Tuning a minibinder against adenine phosphoribosyltransferase

The starting design is a 72-residue minibinder that lays one of its two strands alongside a strand of its target and rests its helices on the neighboring surface. That target is an amniote adenine phosphoribosyltransferase, a purine salvage enzyme, of which this sequence may be a single domain. All structures and changes in binding here are computed, not measured.

Target sequence: MPVSHPQAELEIQRDALEPGQKVVIVDDLLATGGTMCAACKLLDQLHAEVLECVSVVELTSLKGREKLGPVPFFSLLQYE

Starting binder: SPPFHFIRGPGGGQVLIAPKEDLKKSPENQEELLKYLYKQFEKFKKDDPEEYEEKKDEMEEAADEFIKRILQ

Here is the predicted structure of the unmutated complex.
């Protein structure tokens, strides 16, 4: 049964994850952080625990990691 | 039912959702994560090959560190 966030164009099956399941989010780019923030909110709605967010590239001047709040974040490459 | 889930963001990127316990239990899932990472490295190489050559050792070290963190 699909669960989606209608305003964010994000969708995942509700039973794809168990409540309390520990997950890592991986993306190719963190810029303003909007997409990763939306993913965190979707997983929170499913009662999953996001242990860490990771991107391959981070554009640090856009301060997107601040949008993630207390969620640990790691990037492989940082650019201004 | 694949162990990874992909969701698409408004910028066209794919966000990977990886349950940690599935990664720890399954060499196949670890290989899929590595394929995903190297696919992203190939995108970077295509977009900026000179920067890729300058940074590739740093990228590979960072990927090793990421895998160690995820599997702990």
């Amino acid at each position: 049964m699909p669960v989606s966030h209608p305003q964010a164009e994000l969708e995942i099956q509700r039973d794809a994850l168990e409540p309390g399941q520990k997950v890592v989010i991986v993306d190719d780019l963190l810029a303003t952080g909007g997409t990763m923030c939306a993913a965190c909110k979707l997983l929170d709605q499913l009662h999953a625990e996001v242990l860490e967010c990771v991107s391959v590239v981070e554009l640090t001047s856009l301060k997107g990691r601040e949008k993630l709040g207390p969620v640990p974040f790691f990037s492989l490459l940082q650019y201004e | 039912s694949p162990p990874f889930h992909f969701i698409r963001g408004p910028g066209g990127g794919q966000v990977l959702i990886a349950p940690k316990e599935d990664l720890k239990k399954s060499p196949e899932n670890q290989e899929e994560l590595l394929k995903y990472l190297y696919k992203q490295f190939e995108k970077f190489k295509k977009d900026d090959p000179e920067e890729y050559e300058e940074k590739k050792d740093e990228m590979e070290e960072a990927a090793d560190e990421f895998i160690k963190r995820i599997l702990q």

Binder residues Leu16, Ala18 and Lys20 form backbone hydrogen bonds with target Val26, Val24 and Lys22, respectively. The binder's second helix touches target Val26, Asp28, Val56 and Leu76, while its third runs past target Phe74, Leu76, Leu77 and Tyr79. Each step mutates the current lead, meaning the best binder so far.

The first step combines His5Trp and Leu16Arg, and is predicted to give a poorer binder than the starting design. Binder His5 had hydrogen-bonded to the backbone of target Ala16, and binder Leu16 had rested on target Val26. The variant cannot be placed reliably. Extra bulk or a charge beside valine could be responsible, and both mutations are dropped.

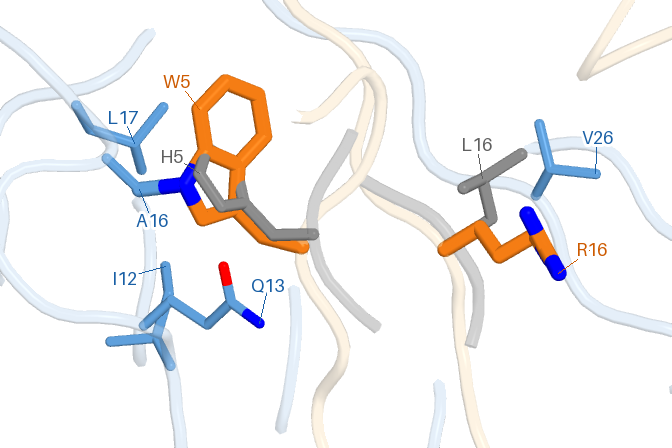
His5Trp and Leu16Arg near target Ala16, Leu17 and Val26, with old side chains gray, new ones orange and target residues blue. Here and below, any dashes link polar atoms that lie close in one sampled model; the text follows the consensus of the predictions, so the two can differ.

With Arg8Met and Lys20Ser, the design is expected to perform worse than the current lead. Binder Arg8 had only grazed target Glu9 and Leu10, while binder Lys20 had leaned on target Leu51 alongside its backbone bond. No dependable binding arrangement emerges to show which mutation matters, and neither is kept.

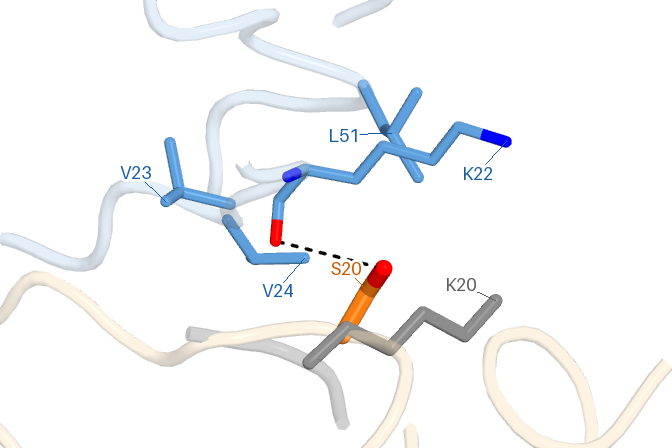
Lys20Ser beside target Lys22, Val23, Val24 and Leu51.

The Pro10Ala variant is modelled to associate about as readily as the current lead. This binder loop position gives up target Thr35 and just brushes target Ala8, while binder Ile7 picks up target Glu11. The proline's contact seems dispensable, but the lead stays as it is.

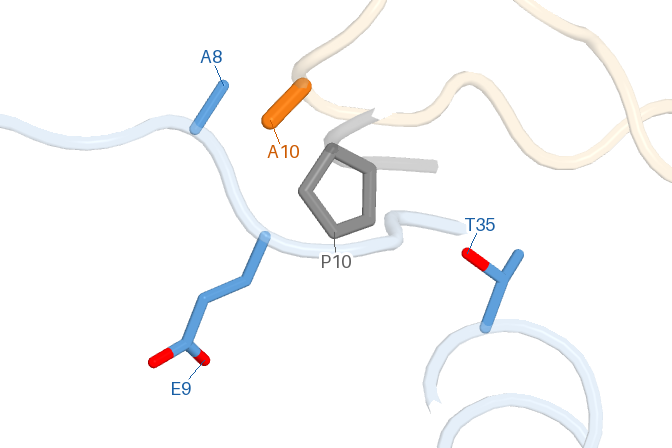
Pro10Ala with target Ala8, Glu9 and Thr35.

Ala63Leu likely leaves complex formation unaffected, according to the prediction. In the binder's third helix, leucine skims target Leu76 just as alanine did, and binder Glu58 loses touch with target Leu77. The larger side chain finds no extra packing and is not adopted.

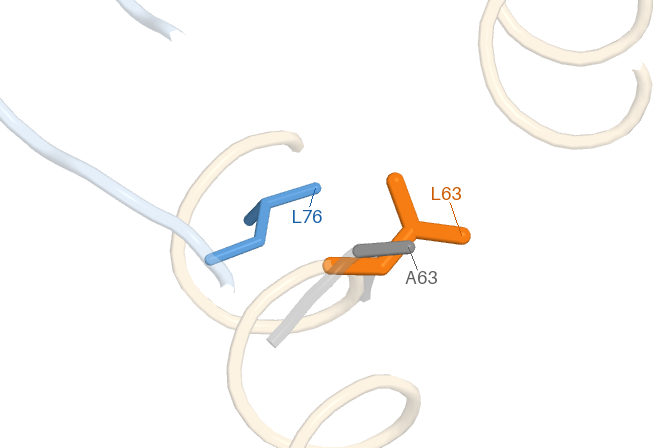
Ala63Leu next to target Leu76.

Ile17Val is predicted to make a better binder than the current lead. On the binder's second strand, isoleucine had touched target Val23, Ile25 and Leu43. Valine, one carbon smaller, lets go of Ile25 but keeps the others, and binder Ile7 now reaches target Leu43 too. A smaller hydrophobic side chain may let the two binder strands settle more comfortably on this patch. The mutation is carried forward.

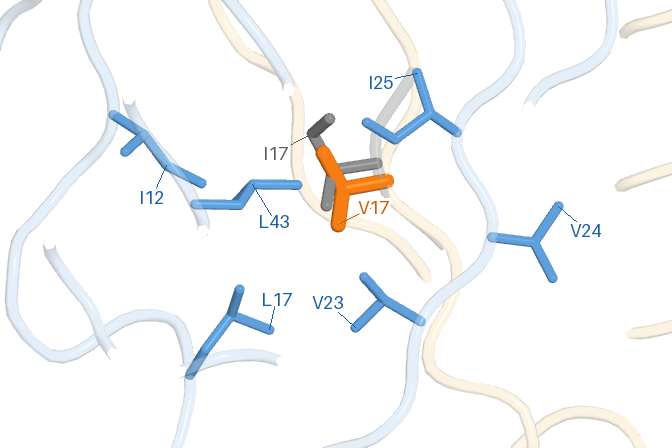
Ile17Val among target Val23, Ile25 and Leu43.

The Ala62Arg form performs far better than the current lead in the prediction. Alanine, in the third helix, had reached only target Leu76. Arginine lies against both target Phe74 and Leu76 and hydrogen-bonds to the backbone of target Ser75. Its long hydrocarbon stem and polar tip plausibly suit a site where greasy side chains flank an accessible backbone. Elsewhere, binder Val17 gains target Ile25, binder Leu37 gains target Leu76, and binder Phe41 shifts from target Leu76 to Leu77. Arg62 joins the lead.

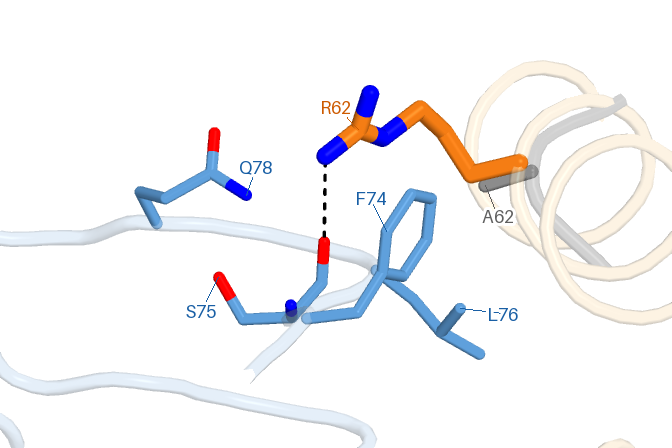
Ala62Arg alongside target Phe74, Ser75 and Leu76.

The Leu33Val variant is expected to associate much less readily than the current lead. Leucine in the second helix had lightly touched target Val26, whereas valine makes no lasting contact. Binder Leu37 moves onto Val26, but binder Val15 and Val17 both lose target Ile25, and binder Ile70 loses target Glu52. Leucine may help position other interface residues, and it stays.

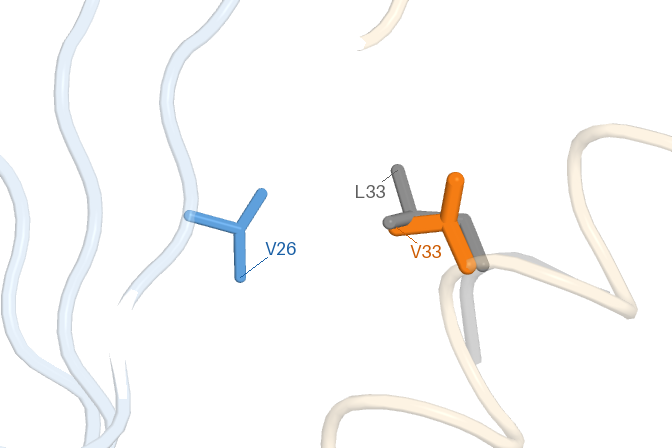
Leu33Val near target Val26.

Together, Asp57Glu and Phe66Val are predicted to favor complex formation over the current lead. Binder position 57 has no stable target contact in either form. At binder position 66, valine keeps target Val54 and Phe74 but gives up the ring's contacts with target Val24 and Glu52. Binder Val15 gains target Ala39, while binder Ala63 and Ile70 lose target Leu76 and Glu52, respectively. The third helix may sit more easily without the ring, though neither mutation can be credited alone. Both are carried forward.

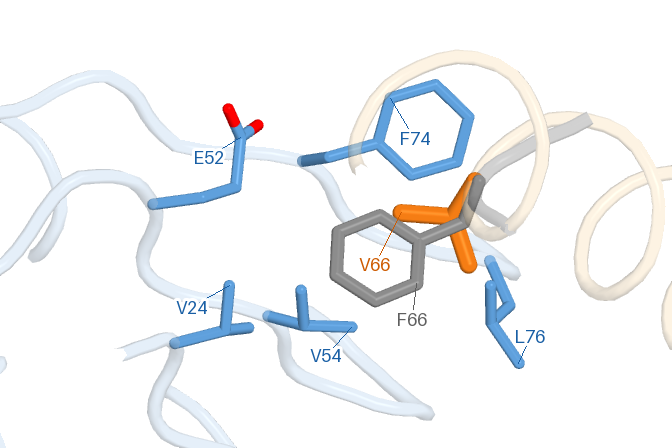
Phe66Val with target Val24, Glu52, Val54 and Phe74.

Arg8Lys with Glu61Arg leaves predicted binding level with the current lead. By now binder Arg8 shares a backbone hydrogen bond with target Glu11, and lysine preserves it, as one would expect of a main-chain bond. Binder position 61 makes no sustained contact either way. The pair is set aside.

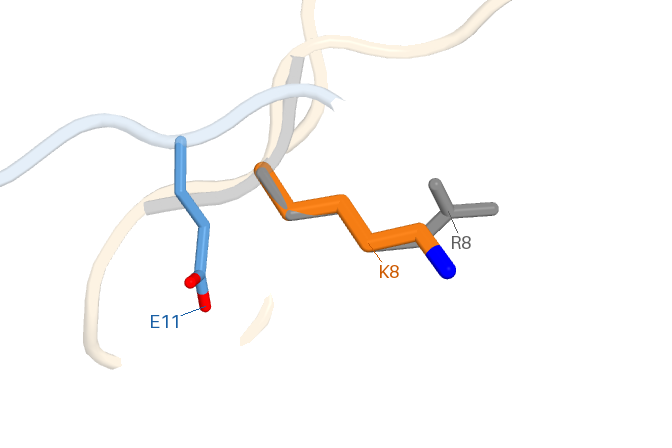
Arg8Lys beside target Glu11.

The design carrying Val17Gln and Glu51Gln is computed to perform far worse than the current lead. Binder Val17 had nestled among target Leu17, Val23, Ile25 and Leu43, and binder Glu51 had hydrogen-bonded to target Tyr79. The variant's position on the target is uncertain. A polar amide in that oily cluster is a reasonable suspect, but the lost charge at position 51 could also contribute. Both are discarded.

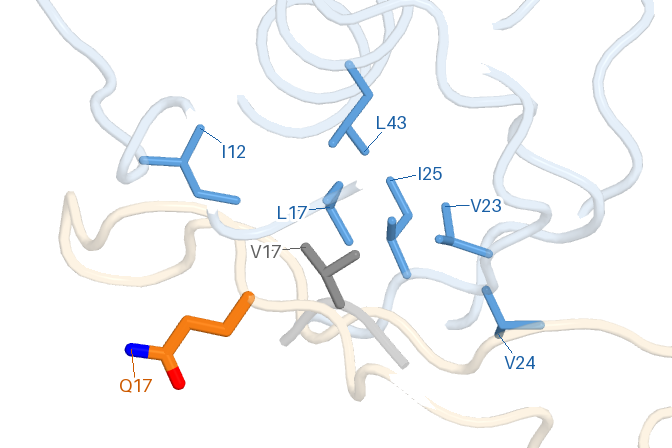
Val17Gln, overlaid on the earlier design's pose, among target Leu17, Val23, Ile25 and Leu43.

With Ile70Tyr, the binder is modelled to associate far less readily than the current lead. Near the end of the third helix, tyrosine retains isoleucine's contact with target Val24 and adds a hydrogen bond to target Glu52. These contacts do not explain the drop, although the ring may be awkward to accommodate. Isoleucine remains.

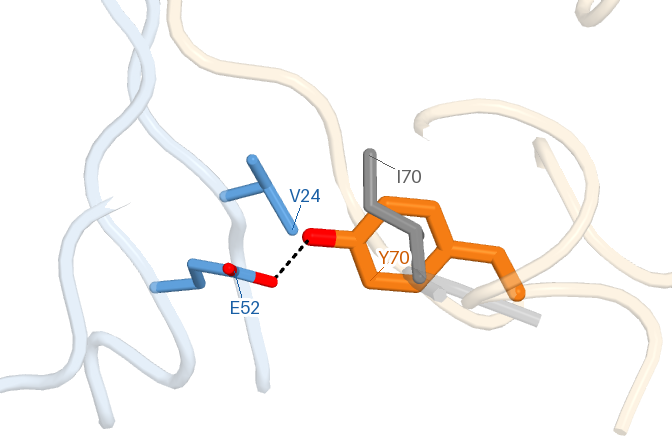
Ile70Tyr with target Val24 and Glu52.

Arg62Phe is predicted to strongly disfavor complex formation relative to the current lead. The ring keeps target Phe74 and Leu76 and adds target Ser55 and Val56, but cannot make the hydrogen bond to target Ser75. Binder Lys20 and Phe44 gain packing, yet binder His5 and Arg8 lose their hydrogen bonds and binder Pro10 leaves target Glu9. Since alanine and phenylalanine both trail arginine, its polar tip probably matters beyond simply filling space. Arg62 is retained.

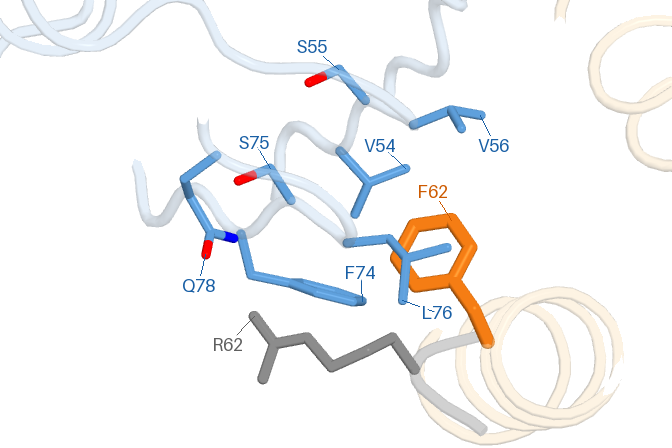
Arg62Phe among target Ser55, Val56, Phe74, Ser75 and Leu76.

The next step repeats Leu33Val on the updated lead, and the prediction is a much poorer binder. The light touch on target Val26 disappears again. Binder Val15 loses target Ala39, and binder Val17 loses target Leu17 and Ile25. Seeing the second strand loosen in both backgrounds supports an indirect role for Leu33, which is kept.

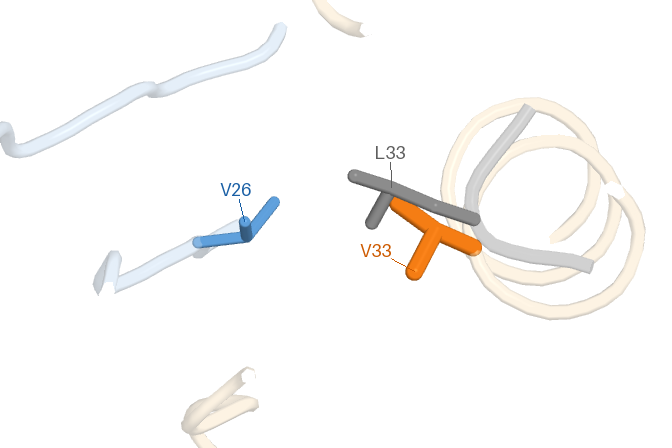
Leu33Val and the nearby target Val26.

The form with Pro10Lys and Val15Ile is expected to perform on a par with the current lead. Lysine keeps proline's contact with target Glu9 and adds a salt bridge to it. Isoleucine holds target Ile25 and Asp27 but loses target Ala39, and binder Val17 slips off target Leu43. These effects could cancel or each be small. Neither mutation is taken up.

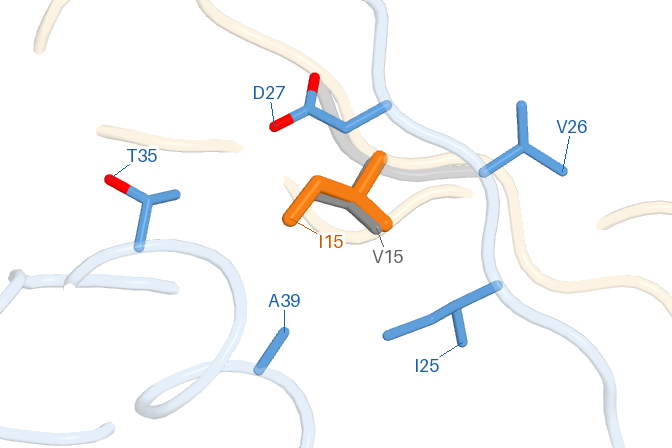
Val15Ile, from the paired variant, near target Ile25, Asp27 and Ala39.

With Val15Ile alone, the binder is computed to associate about as readily as the current lead. The same contacts with target Ala39 and Leu43 vanish, tying those losses to isoleucine. This also suggests that the previous step's salt bridge added little. Valine stays.

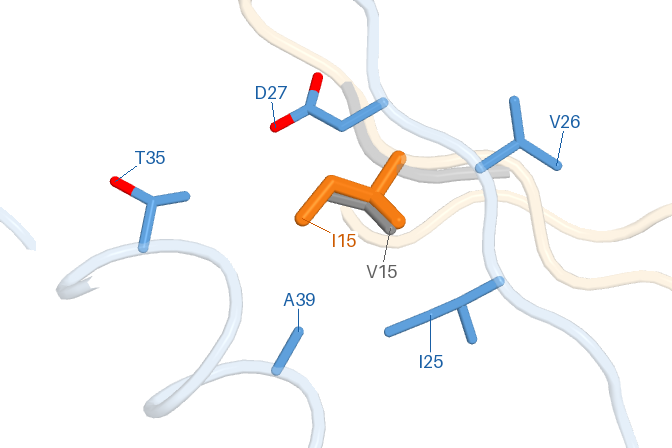
Val15Ile on its own, near target Ile25, Asp27 and Ala39.

Gly9Lys is predicted to leave complex formation much as it is in the current lead. Glycine, in the first strand, had scarcely met target Glu9 and Leu10. Lysine lies against target Leu10 and Thr35 and forms salt bridges with target Asp27 and Asp28, while binder Val15 loses target Ala39. The cost of pulling water away from those charges may offset their attraction. The lead is unchanged.

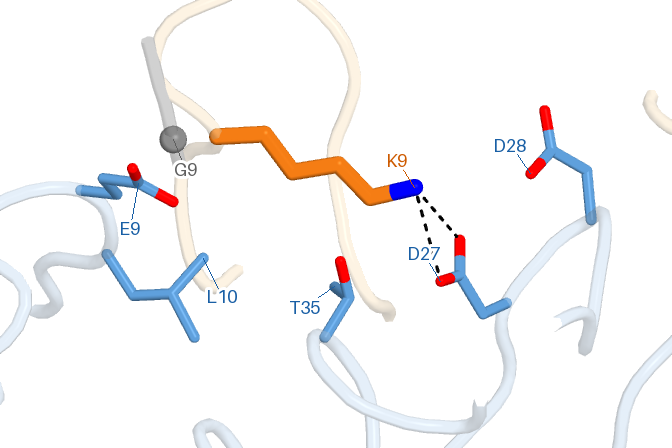
Gly9Lys with target Leu10, Asp27, Asp28 and Thr35.

Lys20Val is expected to leave the binder no better or worse than the current lead. In the first helix, valine preserves the backbone bond to target Lys22 and the contact with target Leu51, and adds packing against target Lys22 and Val23. The binder's positive charge seems unnecessary here, but the mutation is not carried forward.

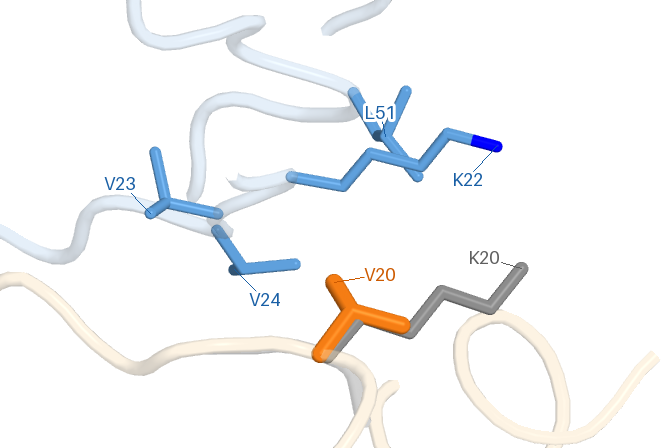
Lys20Val beside target Lys22, Val23 and Leu51.

The best design overall carries Ile17Val, Asp57Glu, Ala62Arg and Phe66Val, and is predicted to bind far better than the starting design.

Final binder: SPPFHFIRGPGGGQVLVAPKEDLKKSPENQEELLKYLYKQFEKFKKDDPEEYEEKKEEMEERADEVIKRILQ

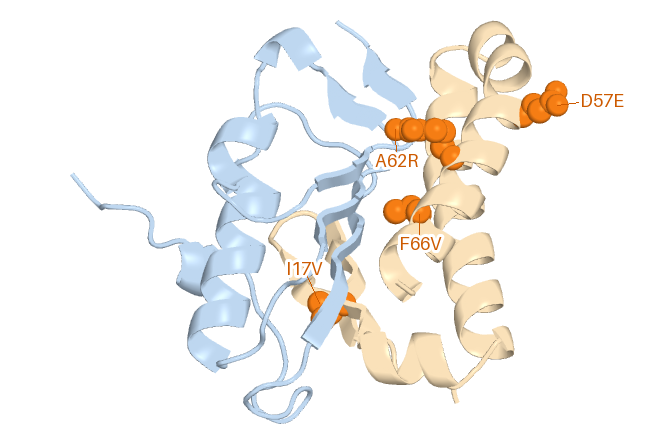
The final complex, with the target pale blue, the binder pale orange and side chains that differ from the start as orange spheres.

For this target, the predictions favor a binder that pairs its backbone with target Lys22, Val24 and Val26 through positions 20, 18 and 16, then covers the adjoining hydrophobic patches. A compact valine suits binder position 17, facing target Val23, Ile25 and Leu43, with binder Ile7 close by and either valine or isoleucine at 15. On the third helix, the clearest preference is arginine at 62, which can lie across target Phe74 and Leu76 while bonding to the backbone between them. Valine at binder position 66 is favored in company with glutamate at 57. Isoleucine at 70 is worth preserving, as is leucine at 33 despite its faint direct contact.

The predictions argue against phenylalanine at binder position 62, tyrosine at 70 and shortening Leu33 to valine. They also caution against polar or charged side chains at binder positions 16 and 17, and against combining Arg8Met with Lys20Ser, though that evidence comes only from paired mutations. New salt bridges from binder positions 9 and 10 bring no predicted gain. Well-fitted hydrophobic side chains and hydrogen bonds to the target's backbone appear to count for more than added bulk or charge.